# Side-chain changes in a minibinder designed against Flammeovirga Skp

The target is the outer membrane chaperone Skp from Flammeovirga: MKKILFALWSLMMLSSVAMAQQKVAYINEDSVITSMAEFKTQQKIIESYAKQFKTQIEMKQRTLQEKYQQLMQGQQSMAPAEIQEKEKELQALQQEVQELQQRASQGINKKQAEAMEPLMKKLESQVEAVAKEGGYSIVIAKGVMARIGAFLIDANGEDITGKVIAKMNGQ

The starting binder is a helical protein of 78 residues: SSKEKMKKLMKEIMQLQAILAKMVAEYMKLVGDGGDEEEIKELKKQMQRAMEELKKAVVKYMGITLFNNYAVDQILQQ

The two are predicted to dock like this:
Amino acid sequence: MKKILFALWSLMMLSSVAMAQQKVAYINEDSVITSMAEFKTQQKIIESYAKQFKTQIEMKQRTLQEKYQQLMQGQQSMAPAEIQEKEKELQALQQEVQELQQRASQGINKKQAEAMEPLMKKLESQVEAVAKEGGYSIVIAKGVMARIGAFLIDANGEDITGKVIAKMNGQ
Amino acid sequence: SSKEKMKKLMKEIMQLQAILAKMVAEYMKLVGDGGDEEEIKELKKQMQRAMEELKKAVVKYMGITLFNNYAVDQILQQ
Repeated sequence: MKKILFALWSLMMLSSVAMAQQKVAYINEDSVITSMAEFKTQQKIIESYAKQFKTQIEMKQRTLQEKYQQLMQGQQSMAPAEIQEKEKELQALQQEVQELQQRASQGINKKQAEAMEPLMKKLESQVEAVAKEGGYSIVIAKGVMARIGAFLIDANGEDITGKVIAKMNGQ
Repeated sequence: SSKEKMKKLMKEIMQLQAILAKMVAEYMKLVGDGGDEEEIKELKKQMQRAMEELKKAVVKYMGITLFNNYAVDQILQQ
């Protein structure tokens, strides 16, 4: 990953110094990554992990809703101090739901990053192999990476997305 | 939310890219002027650290972007 992503970005910055003619390619790295069997496996793992949090959050929200309805139905027969105590319990439960939602979001994002790291390493390896076979000295990422950085786009460059996907499939 | 995290990551990536561009310019000037070997070595070290930070931010950004976000949205109930 570091080699391909940073090399592309660094080479674009350095190649403004006027190098000799170079054979340039571009790639949609999103298409390559999402075509990997490992991507699909990790997507299922992440979805299962998220569903476990969804179930826990829904259970706590149901408990909150039930306790709220019990307070509203029984309020006429309660002293003011008793009502205040029940309202405090509801507030604490709502806090617990919010904290669980935050932990879920953080945990899912961590799993996404951990799953992506080896996929990026595989992308780097396969792009390097195709670049060597095709004699490309520069490969420009045009997928999601185009949104987070400035790229030198060569309108005459070859799109090697299909070649990299074929290489991953043993073709 | 996922949108806020993506905005922060994009900003961090852009800032790291700008820092690296300045370091490359300084490196080229220092080497071209026949600069001190220790200064060159230290600058390379700083560039390597910034590259590692950039790599980590890009991996996080790609992970959030490419994996299915529907389940995350349902959990957050936005």

The site is helical and mixes hydrophobic target residues, such as I33, F39, I46, M116, M120 and I148, with charged ones, such as E29, D30, K54 and E117. The binder's second helix supplies most of the starting contacts, with its first and third helices on either side.

All structures and binding changes here are computed, and none is measured. Each round is built on and compared with the reference, the best design up to that point.

## The end of helix 2

Round 1 swaps M to K at position 62, and the variant is predicted to engage the target more strongly than the starting design. The methionine lies against target M116, M120 and V144. The lysine keeps contact with both target methionines and adds salt bridges to E29 and D30, while the binder settles into a somewhat different position. Lysine plausibly suits this spot because its hydrocarbon stem can cover a greasy surface while its charged tip reaches the acids. The variant becomes the reference.

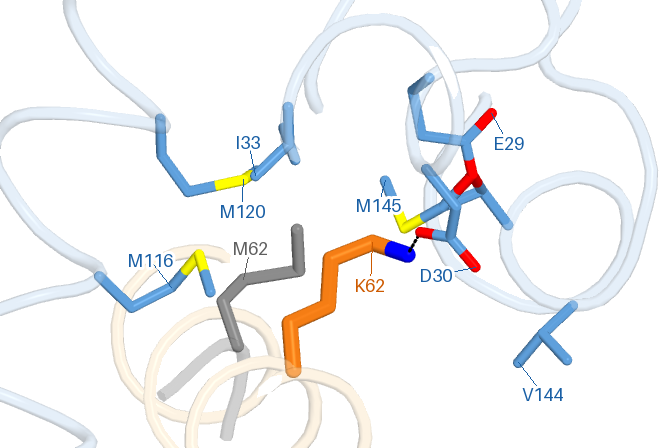
M to K at position 62, with the old side chain in gray, the new one in orange, and target residues including E29, D30, M116 and M120 in blue. Each close-up shows one of several predicted models, with close polar atoms joined by dashes; the discussion ignores those that don't recur across predictions.

Round 2 combines Y to W at position 61, K to H at 62 and L to I at 66, which greatly impairs predicted binding. The histidine has a hydrogen bond to target D30 in place of the salt bridges, and it loses M120. The isoleucine gains target T34 but gives up M116, the tryptophan rests on I148, and the binder moves. Losing the lysine's charge and reach probably contributes, though the swaps cannot be separated. None is kept.

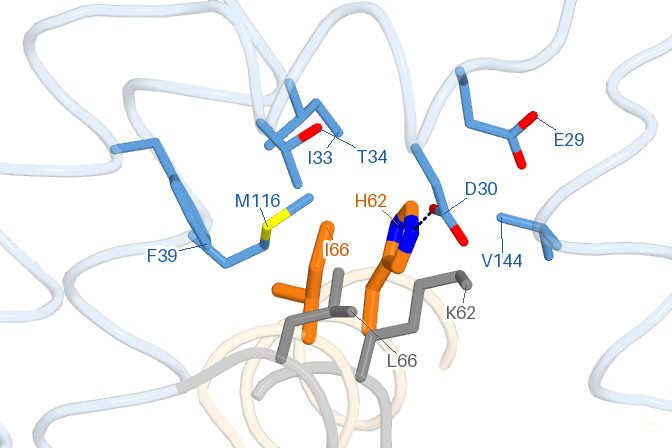
K to H at position 62 and L to I at 66, near target E29, D30, I33, F39 and M116.

Round 3 swaps K to S at position 5, L to W at 66 and F to L at 67, giving a far weaker predicted binder. The complex cannot be modelled reliably, so only the old contacts offer clues. Binder K5 touches target N109, L66 sits against D30, I33, F39 and M116, and F67 fills a pocket lined by F39, Q42, Q43, I46, Q112, A115, M116 and L119. Leucine may underfill that pocket, and tryptophan may crowd the space beside it. The reference stands.

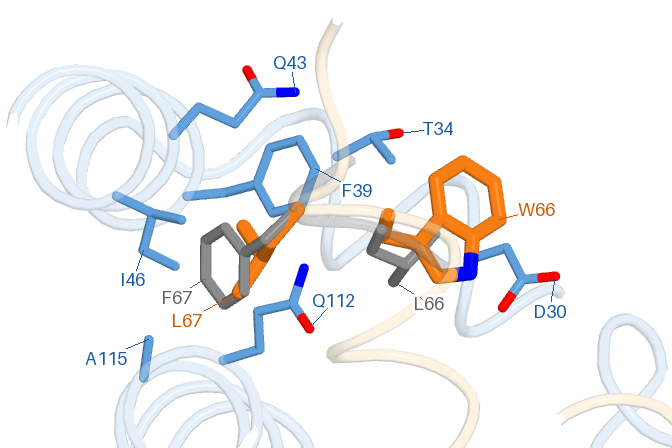
L to W at position 66 and F to L at 67, among target D30, F39, Q43, I46 and Q112.

## The loop and helix 3

In round 4, with N to T at position 68 and I to V at 75, predicted affinity rises. In the loop, the asparagine only grazes target Q112, whereas the threonine forms a hydrogen bond with it. On helix 3, the smaller valine keeps target K54 and I108 and exchanges F53 and A104 for A50, while binder V72 comes to rest on target I46. The hydrogen bond, a better seating of the helix, or both could account for the gain. Both swaps enter the reference.

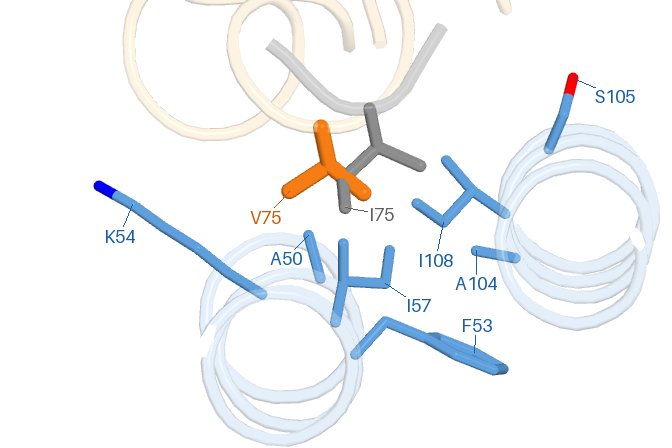
I to V at position 75, beside target A50, F53, K54, A104 and I108.

## Helix 1

The round 5 variant, Q to R at position 17, behaves in the model about like the reference. The glutamine lies against target I148, while the arginine meets neighboring G149 and forms no salt bridge. Binder Y61 also loses touch with target V144. The added charge brings no evident benefit, and the swap is not retained.

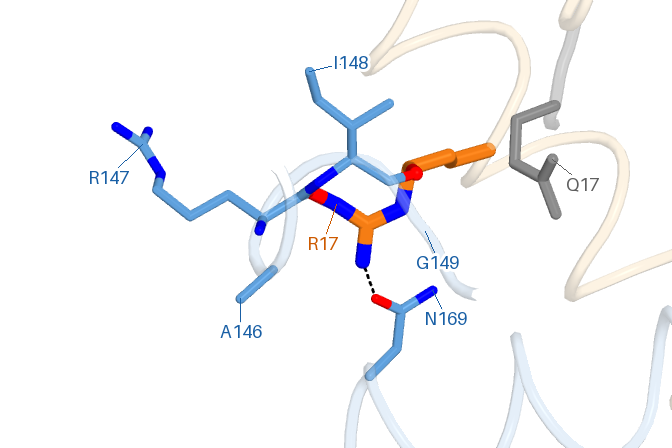
Q to R at position 17, near target R147, I148 and G149.

Round 6 swaps A to G at position 21, and the variant is expected to engage the target about as strongly as the reference. Neither residue makes lasting contact with the target. Glycine generally destabilizes helices, but no such cost shows in this comparison. The alanine stays.

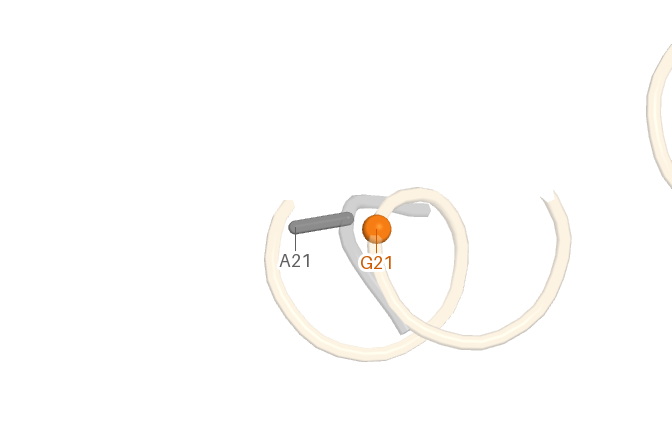
A to G at position 21, with no target residue near enough to be drawn.

## Contacts across the three helices

Round 7 brings together K to H at position 55, N to H at 69 and Q to W at 74, which leaves predicted binding essentially unaltered. At 55, a faint contact with target E124 gives way to a hydrogen bond with E117. The other swaps each give up a hydrogen bond, to target E47 at 69 and to K54 at 74, although the tryptophan spreads over K54, I57 and E58. Binder A71 also gains a backbone hydrogen bond to target E47. Gains and losses may cancel, and the reference is unchanged.

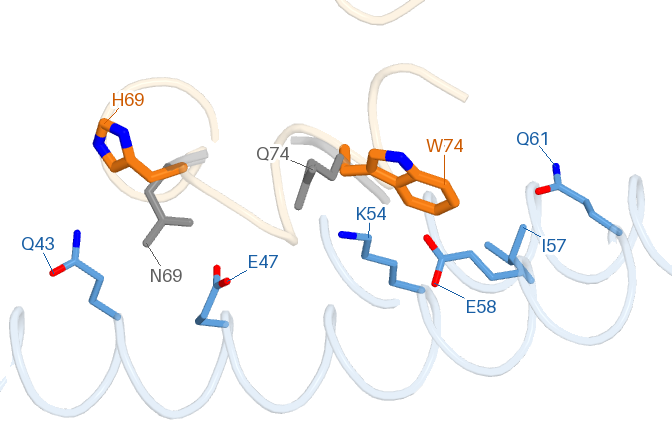
Q to W at position 74 and N to H at 69, with target Q43, E47, K54, I57 and E58.

Round 8 swaps Q to R at position 17, V to I at 59 and T to Y at 65, producing a stronger predicted binder. This time the arginine stays against target I148 and forms a hydrogen bond to the backbone of R147. The isoleucine covers the same target patch as the valine (A113, M116, E117 and M120), perhaps more fully. The tyrosine just reaches target D30, where the threonine has no consistent partner. Because the arginine alone makes no difference in round 5, the gain probably depends on the other swaps or on the combination. All three are carried forward.

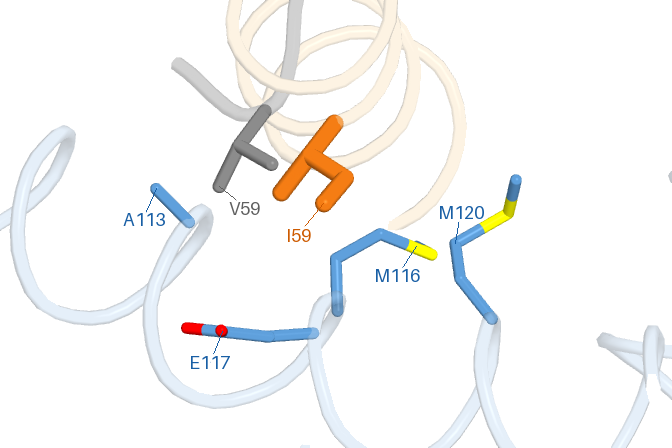
V to I at position 59, against target A113, M116, E117 and M120.

In round 9, with K to R at position 55 and I to T at 64, predicted affinity falls. The arginine forms salt bridges with target E117 and E124, where the lysine has no stable contact. The threonine, however, loses the isoleucine's contact with target N109 and only brushes Q112. Exposed salt bridges often yield little because water competes for the charges, so these may fail to offset the lost packing. Neither swap is kept.

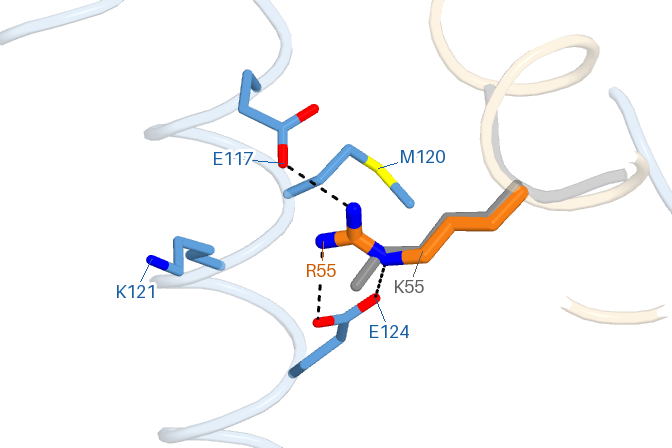
K to R at position 55, near target E117, M120, K121 and E124.

The round 10 variant, K to F at position 5 and V to L at 24, behaves as a poorer binder in the model. The lysine lies along target N109, which the phenylalanine scarcely reaches, and position 24 has no persistent target contact in either form. The binder shifts, so that its R17 leaves target I148 for A150 and its L66 loses T34, while its Y65 gains a hydrogen bond to R147. A rigid ring may suit the polar N109 less well than a flexible chain, but the contacts do not settle the cause. The reference stands.

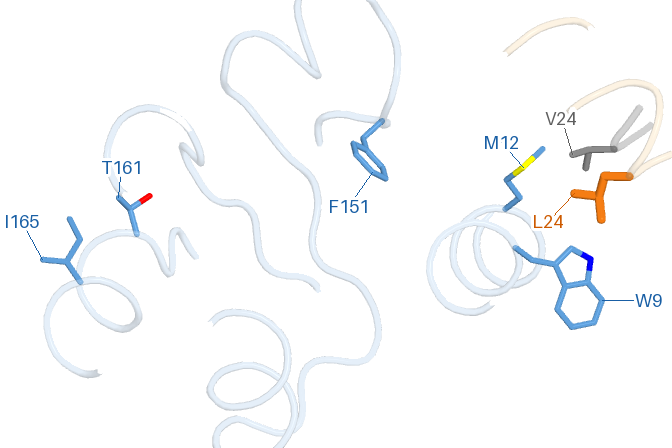
V to L at position 24, with target W9, M12, F151, T161 and I165.

Round 11 swaps K to R at position 5, A to G at 21 and V to A at 24, and predicted engagement is about as strong as for the reference. The arginine preserves the contact with target N109, consistent with a long, flexible, polar side chain suiting that spot. Positions 21 and 24 remain out of regular contact with the target. The swaps are not adopted.

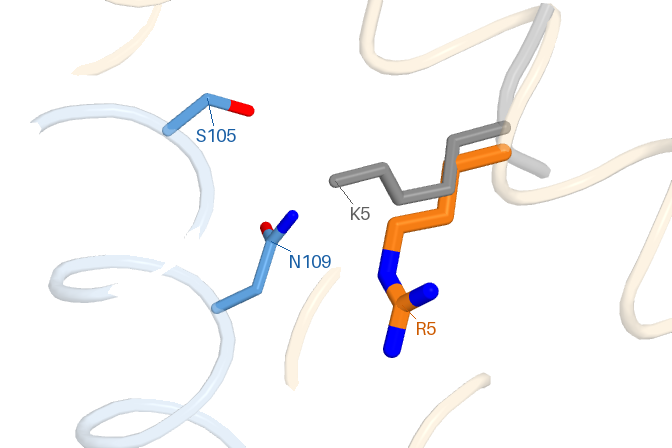
K to R at position 5, beside target S105 and N109.

## Helix 2 and its flanks

Round 12 combines M to A at position 10, Y to F at 61 and L to F at 66, with little effect on computed binding. Position 10 is only marginally in contact before and after. The phenylalanine at 61 keeps target V144 and adds I148, and the one at 66 meets the same residues as the leucine. As the binder shifts, its K62 loses the salt bridge to target D30, while its Y65 gains a hydrogen bond to R147. Position 66 thus appears to accept a phenyl ring, at least in this combination. The reference remains in place.

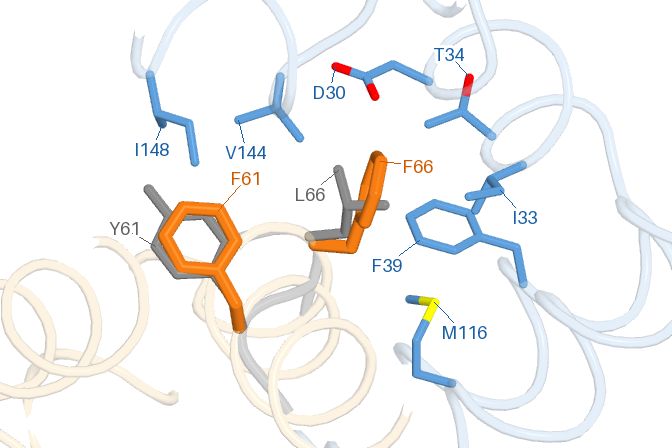
L to F at position 66 and Y to F at 61, with target D30, I33, F39, M116, V144 and I148.

Round 13 swaps K to M at position 62, L to F at 66 and L to D at 76, yielding a weaker predicted binder. The methionine retains the hydrophobic contacts but cannot form salt bridges with target E29 and D30. The phenylalanine keeps the leucine's partners and adds target V144. The aspartate forms a hydrogen bond to target S105 but loses I108, and the binder is displaced. Round 1 suggests that removing the lysine is costly, and placing a charge near I108 may add to the loss. The variant is set aside.

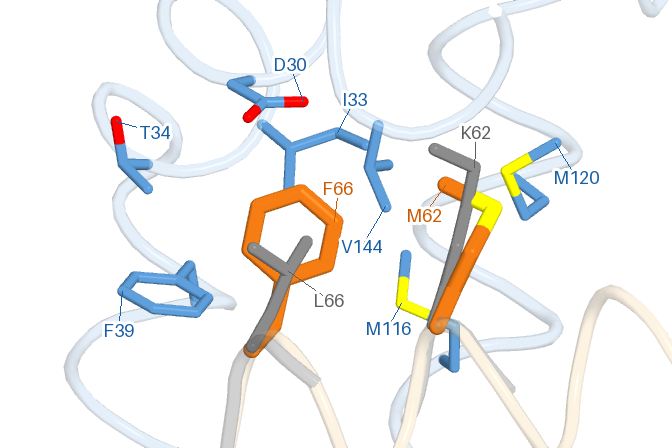
K to M at position 62 and L to F at 66, among target D30, I33, F39, M116 and M120.

In round 14, with I to R at position 59 and N to K at 69, modelled affinity drops. The arginine forms salt bridges with target E117 and E124, but it leaves A113 and M116 and comes close to the like charge of K121. The lysine loses the asparagine's light contact with target Q43 and E47, and the binder repositions. As in round 9, pairing with these glutamates does not seem to repay lost packing. Neither swap is retained.

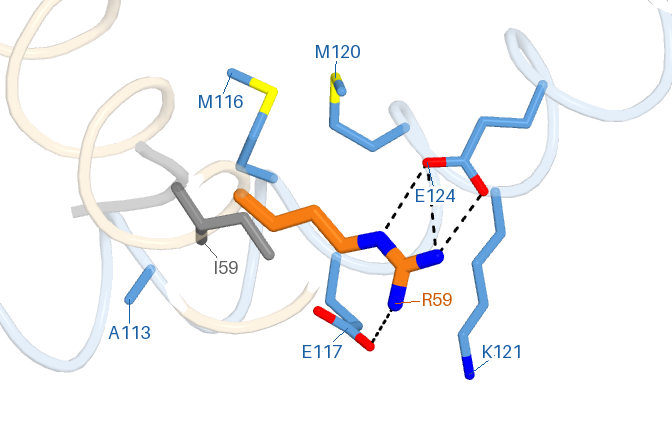
I to R at position 59, near target M116, E117, K121 and E124.

The round 15 variant, E to D at position 37, V to I at 75 and L to A at 76, behaves as a severely compromised binder in the model. Position 37 lies away from the interface. The isoleucine keeps only target K54, losing A50 and I108, and the alanine loses the leucine's contacts with S105 and I108. In the altered pose, binder T68 loses its hydrogen bond to target Q112, V72 leaves I46, and F67 leaves L119. Helix 3 appears to come unseated, plausibly because position 76 is cut short, although no swap is isolated. The reference is kept.

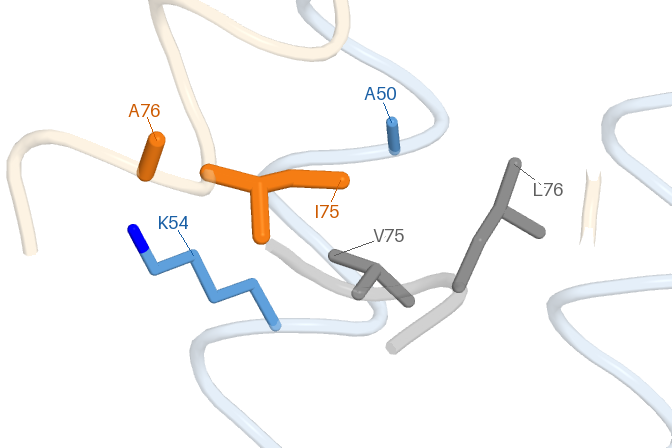
V to I at position 75 and L to A at 76, with the old binder overlaid on the new pose beside target A50 and K54.

## The complete interface

The best design overall comes from round 8 and has this sequence: SSKEKMKKLMKEIMQLRAILAKMVAEYMKLVGDGGDEEEIKELKKQMQRAMEELKKAVIKYKGIYLFTNYAVDQVLQQ

It carries Q to R at position 17, V to I at 59, M to K at 62, T to Y at 65, N to T at 68 and I to V at 75. It is predicted to bind far better than the starting design, and its interface is modelled with confidence.

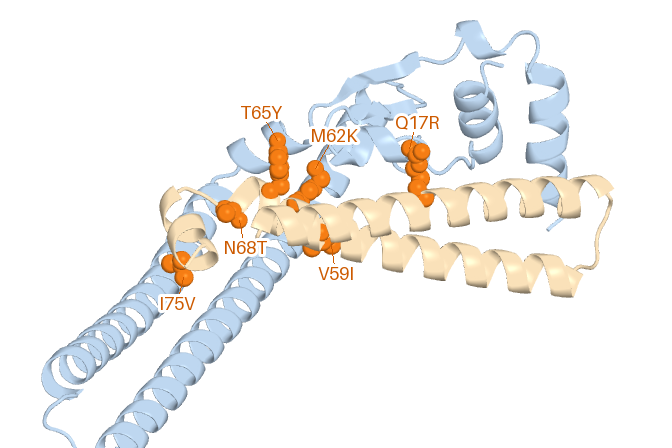
The final complex, with the target in pale blue, the binder in pale orange and the side chains that differ from the start as orange spheres.

The predictions favor a hydrophobic center on binder helix 2. This means phenylalanine at 67 in the pocket around target F39, I46 and L119, leucine or possibly phenylalanine at 66, and a branched nonpolar residue at 59 over target M116 and M120. Beside this center they favor lysine at 62, which spans the target's methionines and its acids E29 and D30. This is the only gain traced to a single swap.

Support from grouped swaps is less certain. It points to threonine at 68 for target Q112, valine at 75 and leucine at 76 against I108, and isoleucine at 64 and a long polar side chain at 5 along N109. Arginine at 17 is favored only together with the changes at 59 and 65, while positions 10 and 21 appear to matter little.

The predictions argue against removing the charge at 62, combining tryptophan at 66 with a smaller residue at 67, putting a small or charged residue at 76, and giving up packing in exchange for salt bridges to target E117 and E124.